User: The target is RNA polymerase subunit sigma-24 from Polaribacter: MQQQADSNNFYKELMYKIKSADEAAFAVLYDRLWHRMYTLAFSLLKNKDLSKDLVQEVFVDFWVRRLEIENSNIEAYLIKATRFRVYKELRDDKFKKINIDFIDSLKAPHTNGVLEELQLKETETLIEKAINNLPKKRKQVFTLSRFTLLNNLEISQKLGISKRTVETQISLAIRSIKSEINY

The starting minibinder is: MDDDDRRRLLRSLLSDMREALREISGDSSSVSLRDLYLAGILSEGGLDFLDSLFSYIFSRRFR

Here is the predicted structure of the unmutated complex.
Amino acid sequence: MQQQADSNNFYKELMYKIKSADEAAFAVLYDRLWHRMYTLAFSLLKNKDLSKDLVQEVFVDFWVRRLEIENSNIEAYLIKATRFRVYKELRDDKFKKINIDFIDSLKAPHTNGVLEELQLKETETLIEKAINNLPKKRKQVFTLSRFTLLNNLEISQKLGISKRTVETQISLAIRSIKSEINY
Amino acid sequence: MDDDDRRRLLRSLLSDMREALREISGDSSSVSLRDLYLAGILSEGGLDFLDSLFSYIFSRRFR
């Protein structure tokens, strides 16, 4: 408890100095977090040079934008920035145009974070059970689509089936899962 | 990447997206993490919804 509060104050003091262009304070932050950020990136990308470059880019962007970043919880900020850049790296050719109406539909009343995590865990369990009830080929296609970050063309090439067949199997899987979980 | 790693990445990304959306809105309002997960898993477009949401958040928070 006291260790966590001291750590939060430590990062807040570093950020105050970093916003005043203190390069020594930036070096302290870098030394403290780079290995954790690298380990996260490498665990997902499995590429040493790419992971090093990604972490470096996160820190450069952080330095450049330091005046725009709130002082609270900069450790969490840098970890989140690392995860977003890993996702961007995995999906770079596949970014879509933003849908503003969809974004507006996502806003909801405030909910308790503990309740949110419990609801998600329960839902993940229901989905996993429903996926396991799918016929073998349908389960295979759906799992690749949702859990390996492959698009329909990549799945079709991997499995040697048409893109239309991939689309059909995914649509049927969604229908079956929705029915099983009453969604 | 193995299935456990993929699940952890997806869960972490959804949590990060929820936090970023709350910060962008300026209120304590938040997107339901359960609904975000279901939209991603059960959408016909697969990851297109997550890509759109990520692109929106990235352009505003993390460039």

How does it sit?

Model: Everything said here about structure and binding is computed, not measured. Binder helix 1 lies against target F147, E124 and F84. Helix 2 runs along target L120, T123 and I127, while helix 3 reaches from F84 to I103. Residues numbered above 63 are always the target's; lower numbers are the binder's unless I say otherwise.

User: The first step is R to A at position 7 and L to P at 38. R7 has no steady contact, and L38 rests against T123, I127 and Y183. What happens?

Model: Predicted binding is greatly reduced, and no reliable pose emerges. Proline probably disrupts helix 2, though the two mutations aren't separated. The starting design remains the parent, the base for further steps.

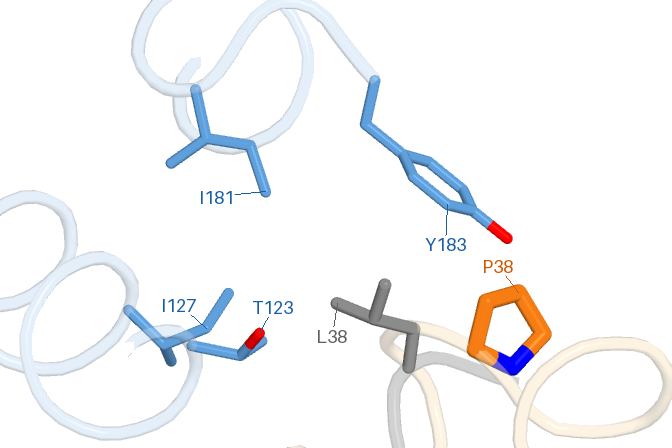
L to P at 38, overlaid on the parent's pose near T123, I127 and Y183, with the old side chain gray, the new orange and target residues blue. The close-ups each come from a single predicted structure, whose polar contacts are dashed; the description keeps to bonds found in a majority of the models.

User: What about L to I at 13, I to E at 41 and F to M at 62? L13 touches R83, F84 and Y87; I41 touches F142 and F147; F62 touches Y77, A81 and F84.

Model: The predicted effect is strongly negative, with no trustworthy placement. A charge against two phenylalanines is a plausible cause.

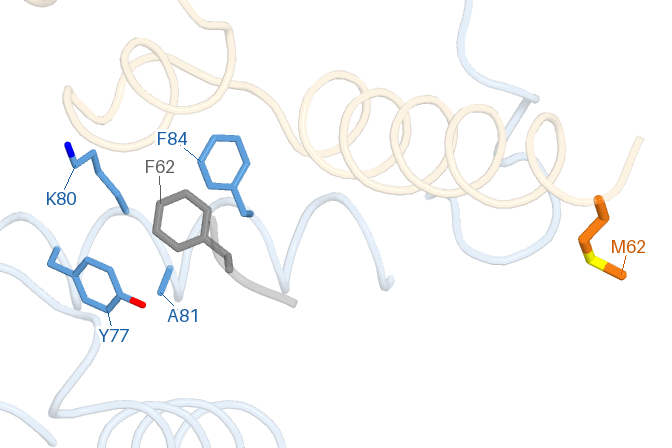
F to M at 62, overlaid on the parent's pose near Y77, A81 and F84.

User: And E to A at 19, L to S at 38 and D to Y at 51? E19 grazes K80, L38 covers its patch around I127, and D51 bonds with Y87 and R91.

Model: This is expected to hurt badly, and the pose is again uncertain. Serine, like proline, may leave that nonpolar patch poorly covered.

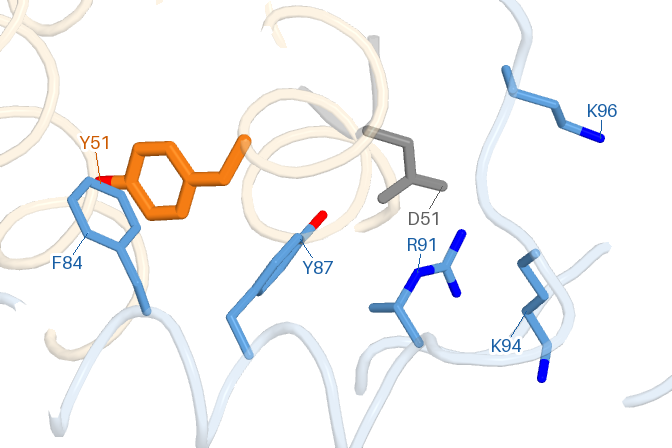
D to Y at 51, overlaid on the parent's pose near Y87 and R91.

User: G40 and G46 both just brush R146. How about G to F at 40 and G to P at 46?

Model: Predicted binding is greatly improved, and this becomes the parent. F40 lies against R146 and L149, and P46 against R146. The rings probably cover surface that glycine leaves bare, and proline may steady the start of helix 3.

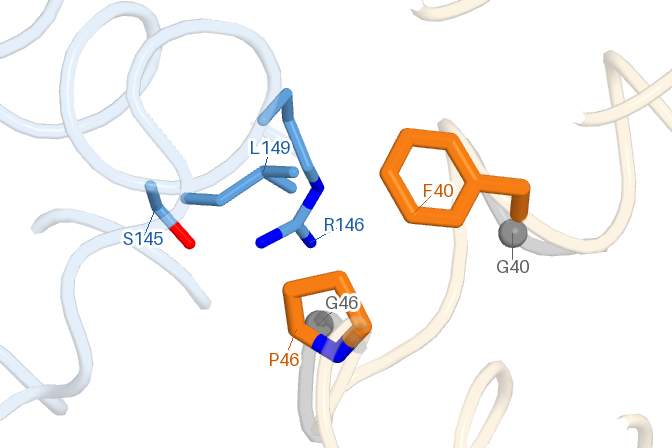
G to F at 40 and G to P at 46, beside R146 and L149.

User: What of R to Q at 34 and F to W at 62? R34 touches Q119 and hydrogen-bonds to T123; F62 sits on Y77, A81 and F84.

Model: Predicted binding is essentially unchanged, so the parent stays. In a shifted pose, Q34 keeps the T123 bond and W62 moves onto target S43 and L44, perhaps trading one patch for another.

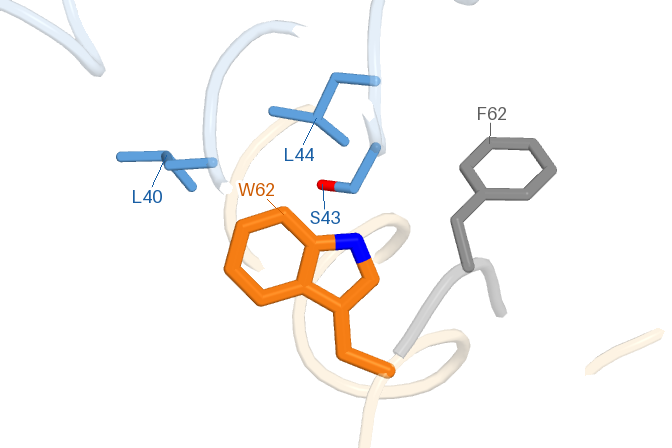
F to W at 62 near target S43 and L44, with the old binder overlaid on the new pose.

User: E44 skims R146, S171 and I174, and I57 leans on F84. What about E to N at 44 and I to A at 57?

Model: The pair is predicted to weaken binding sharply. The pose shifts, N44 stays peripheral and A57 loses F84. Lost nonpolar contact or lost charge could be responsible.

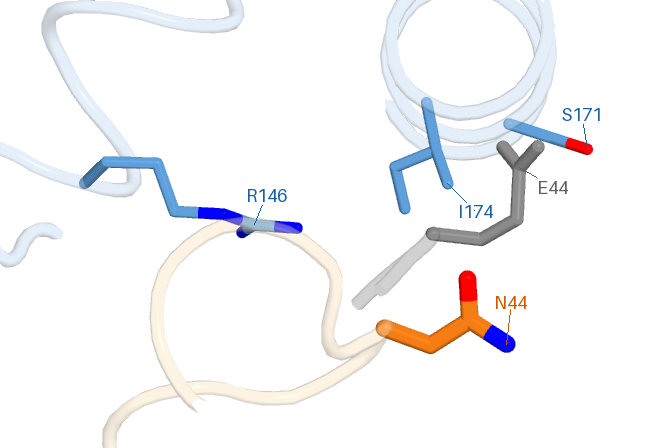
E to N at 44, near R146, S171 and I174.

User: And E to A at 19, L to F at 33 and L to K at 42? E19 has no steady partner, L33 meets E116 and L120, and L42 meets I177, K178 and Y183.

Model: These are expected to hurt severely, leaving no dependable pose. Lysine may be unwelcome on a largely nonpolar patch beside K178.

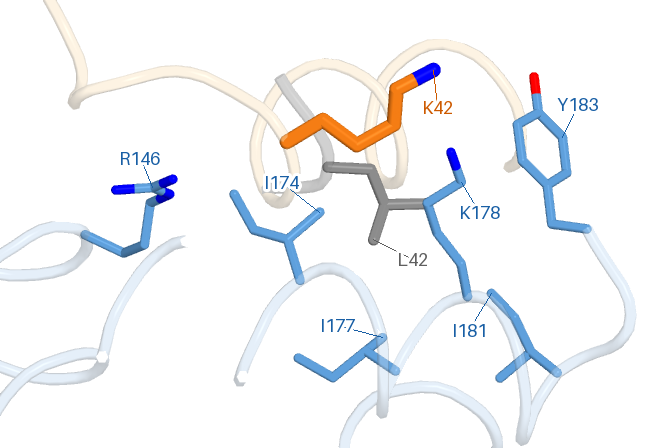
L to K at 42, near I177, K178 and Y183.

User: How about R to N at 11, D to E at 51 and Y to M at 56? R11 touches L120 and pairs with E124, D51 pairs with R91, and Y56 contacts I100 and I103.

Model: Predicted binding is much reduced. The binder shifts, N11 only hydrogen-bonds to E124, E51 scarcely reaches R91, and M56 loses the isoleucines. The losses probably add up.

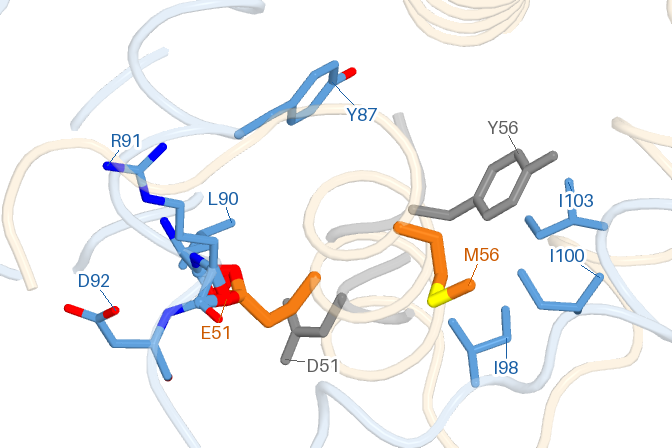
D to E at 51 and Y to M at 56, near R91, I100 and I103.

User: S32 grazes E116, L33 touches E116 and L120, and F40 covers R146 and L149. What does S to K at 32, L to Q at 33 and F to L at 40 do?

Model: It is predicted to weaken binding greatly. With the pose shifted, K32 makes only glancing contacts, Q33 loses E116, and L40 hardly reaches R146. Leucine may lack the ring's breadth.

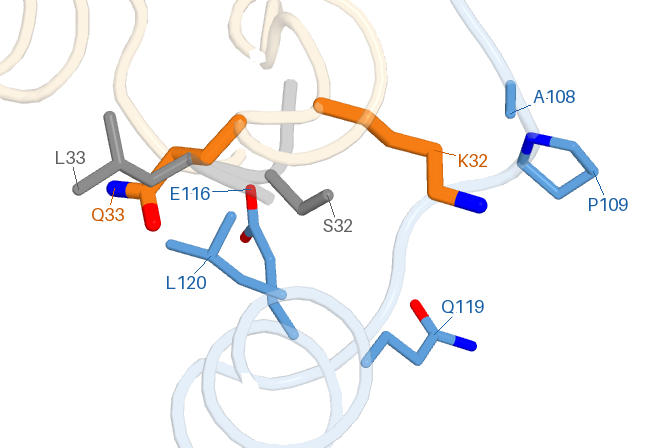
S to K at 32 and L to Q at 33, near E116, Q119 and L120.

User: And P to I at 46, D to A at 51 and S to A at 55? P46 rests on R146, D51 pairs with R91, and S55 brushes F95, K96 and I98.

Model: The predicted effect is heavily negative. The pose moves, I46 loses R146, A51 touches R91 without a salt bridge, and A55 only grazes it. Helix 3 may be less well seated without proline.

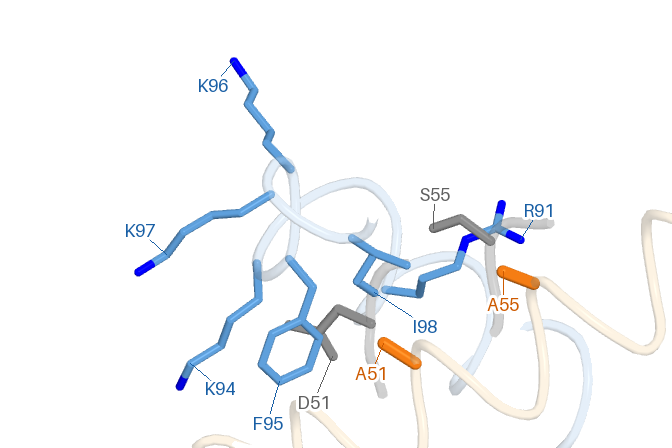
D to A at 51 and S to A at 55, near R91, F95 and I98.

User: What about R to Q at 6, E to Q at 23 and F to I at 49? R6 contacts F147 and T148, E23 pairs with K80, and F49 touches F102 and L106.

Model: Expect them to hurt considerably. The binder shifts, Q6 keeps only F147, and Q23 and I49 lose their partners. Isoleucine may be too short to replace the ring.

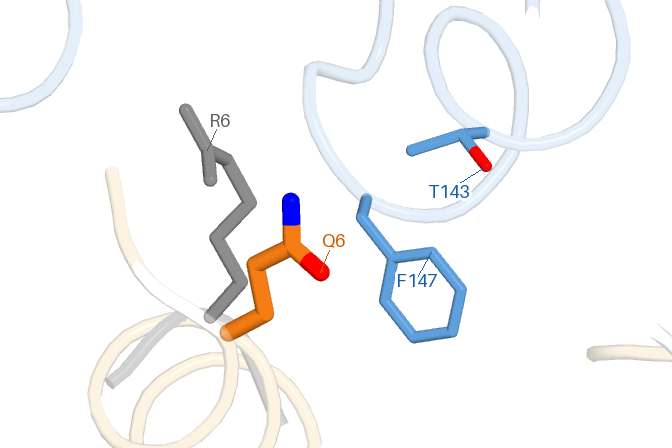
R to Q at 6 near F147, with the old binder overlaid on the new pose.

User: E23 has that K80 salt bridge, and E44 lightly touches R146, S171 and I174. How about E to F at 23 and E to W at 44?

Model: Predicted binding is reduced. F23 finds no partner, while W44 lies against S171. Removing acids near basic residues may cost more than the rings return.

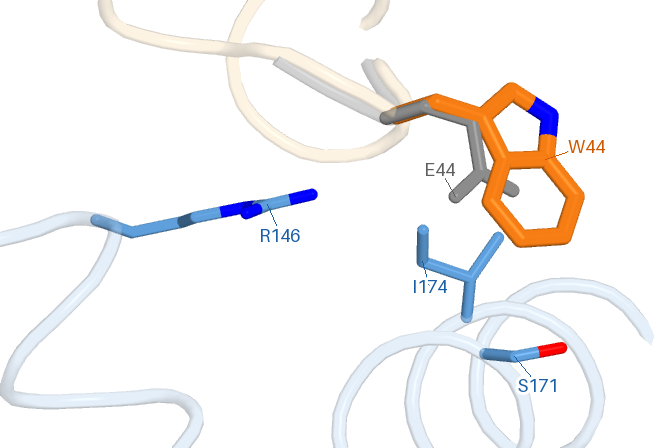
E to W at 44, near R146, S171 and I174.

User: And R to I at 18, D to E at 51 and S to G at 55? R18 pairs with E116, D51 pairs with R91, and S55 skims F95, K96 and I98.

Model: A large negative effect is predicted. Both salt bridges go, E51 turns to F95, and G55 just grazes I98. Glycine may also loosen helix 3.

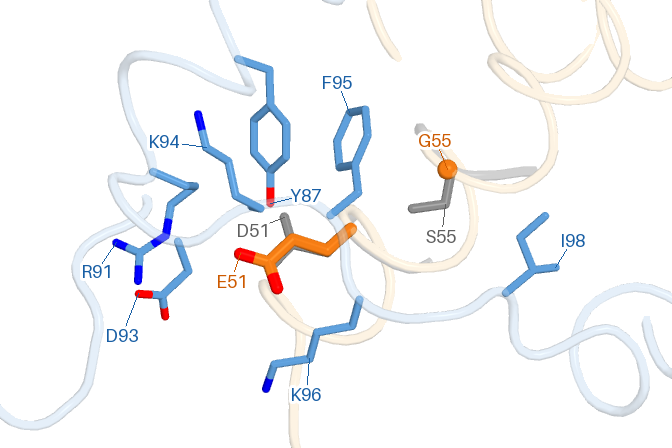
D to E at 51 and S to G at 55, near R91, F95 and I98.

User: What of D to S at 35, E to D at 44 and G to S at 45? Only E44 has contacts, the same light ones.

Model: This is predicted to strengthen binding, and it becomes the parent. S35 meets L106, D44 stays peripheral, and S45 has no steady contact. Elsewhere L21 gains I103, F49 gains I98, and S32 forms a backbone bond with L106, so a closer fit along this stretch may explain it. The salt bridge from D51 to R91 disappears, suggesting it is dispensable.

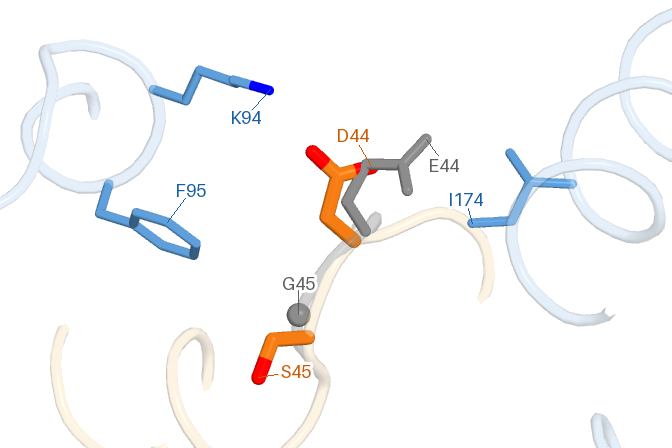
E to D at 44 and G to S at 45, near F95 and I174, with the old binder overlaid on the new pose.

User: S43 bonds to R146 through the backbone, and R61 has no steady partner. What about S to G at 43 and R to M at 61?

Model: Predicted binding is sharply reduced. G43 keeps the bond and M61 gains K80, so the contacts don't explain it.

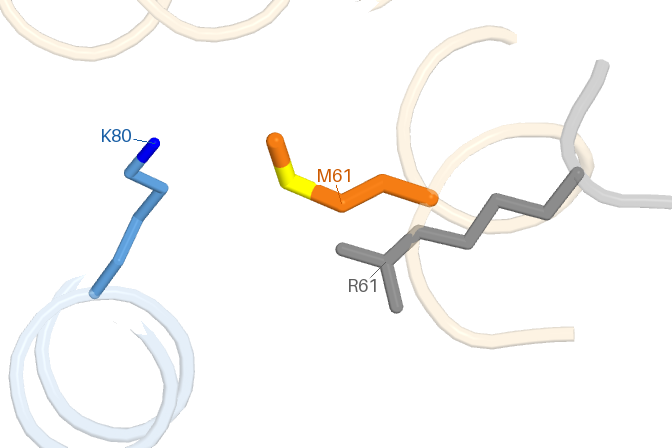
R to M at 61 near K80, with the old binder overlaid on the new pose.

User: And R to P at 6, L to A at 21 and D to E at 48? R6 touches F147 and T148, L21 touches I103, and D48 is unpartnered.

Model: They are expected to hurt a great deal. P6 keeps only F147, A21 loses I103, and E48 adds no contact. Shorter side chains at 6 and 21 probably loosen helix 1's hold.

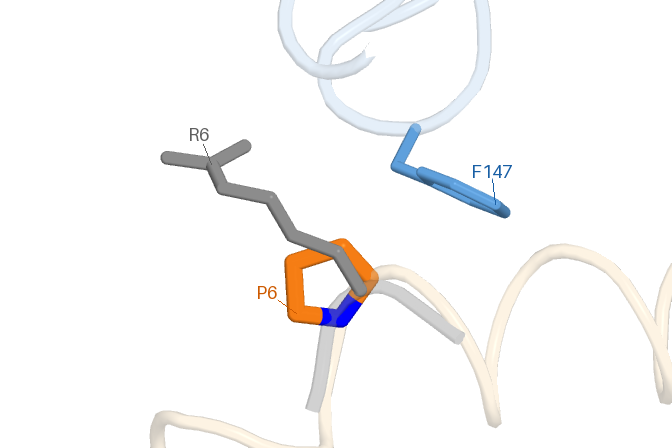
R to P at 6 near F147, with the old binder overlaid on the new pose.

User: How about R to I at 7, R to K at 11 and S to G at 52? R7 pairs with E128 and touches F147, R11 pairs with E124 and touches L120, and S52 touches I98.

Model: The predicted effect is very negative. I7 loses E128, K11 keeps its salt bridge but loses L120, and G52 scarcely meets I98. Arginine may suit this surface by supplying both charge and packing.

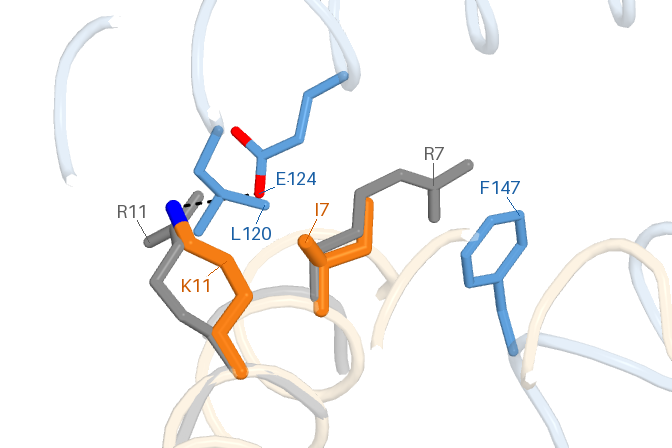
R to I at 7 and R to K at 11, near L120, E124 and F147, with the old binder overlaid on the new pose.

User: Neither S15 nor A20 has a steady contact. What about S to R at 15 and A to M at 20?

Model: Predicted binding is about the same, and the parent stays. R15 pairs with E117, while M20 finds no partner. That salt bridge may be too exposed to add much.

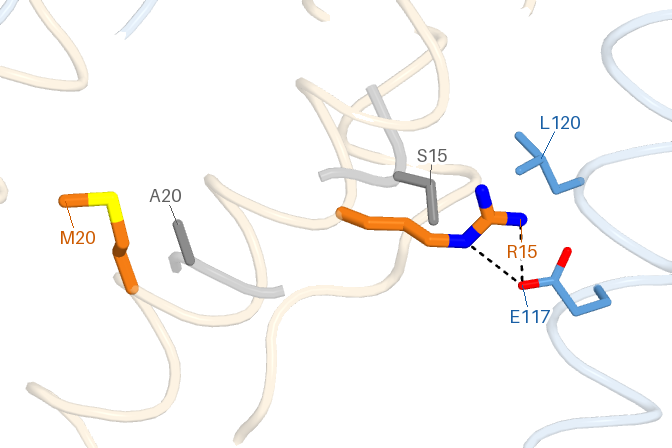
S to R at 15 and A to M at 20, near E117 and L120.

User: Which design is best overall, and what does the target want?

Model: The best carries S35, F40, D44, S45 and P46, and its predicted binding is greatly improved over the start: MDDDDRRRLLRSLLSDMREALREISGDSSSVSLRSLYLAFILSDSPLDFLDSLFSYIFSRRFR

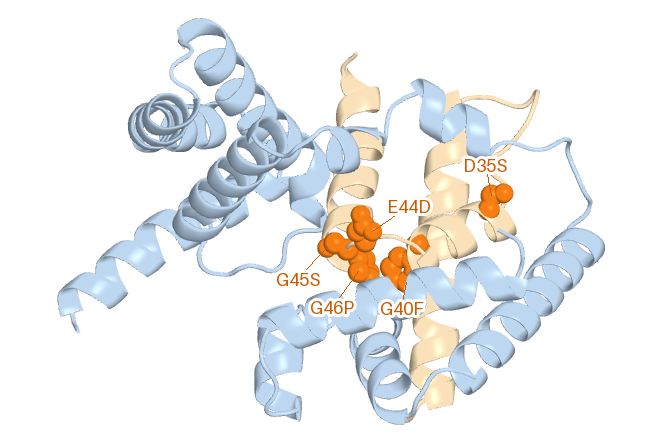
The final complex, with the target pale blue, the binder pale orange and changed side chains as orange spheres.

Mutations came in groups, so individual roles are inferred. The predictions favor a nonpolar core of binder L33, Y37, L38, I41 and L42 against target L120, I127, F142, F147 and I177, with F40 and P46 covering R146. They favor arginines at binder 6, 7, 11 and 18, facing F147 and the acidic E128, E124 and E116. Binder L21, F49 and Y56 supply bulky side chains for the target stretch from I98 to I103, with a small serine at 35 beside L106. They disfavor charged or polar replacements in the core, proline within helix 2, new glycines, and shrinking the side chains that reach nonpolar patches.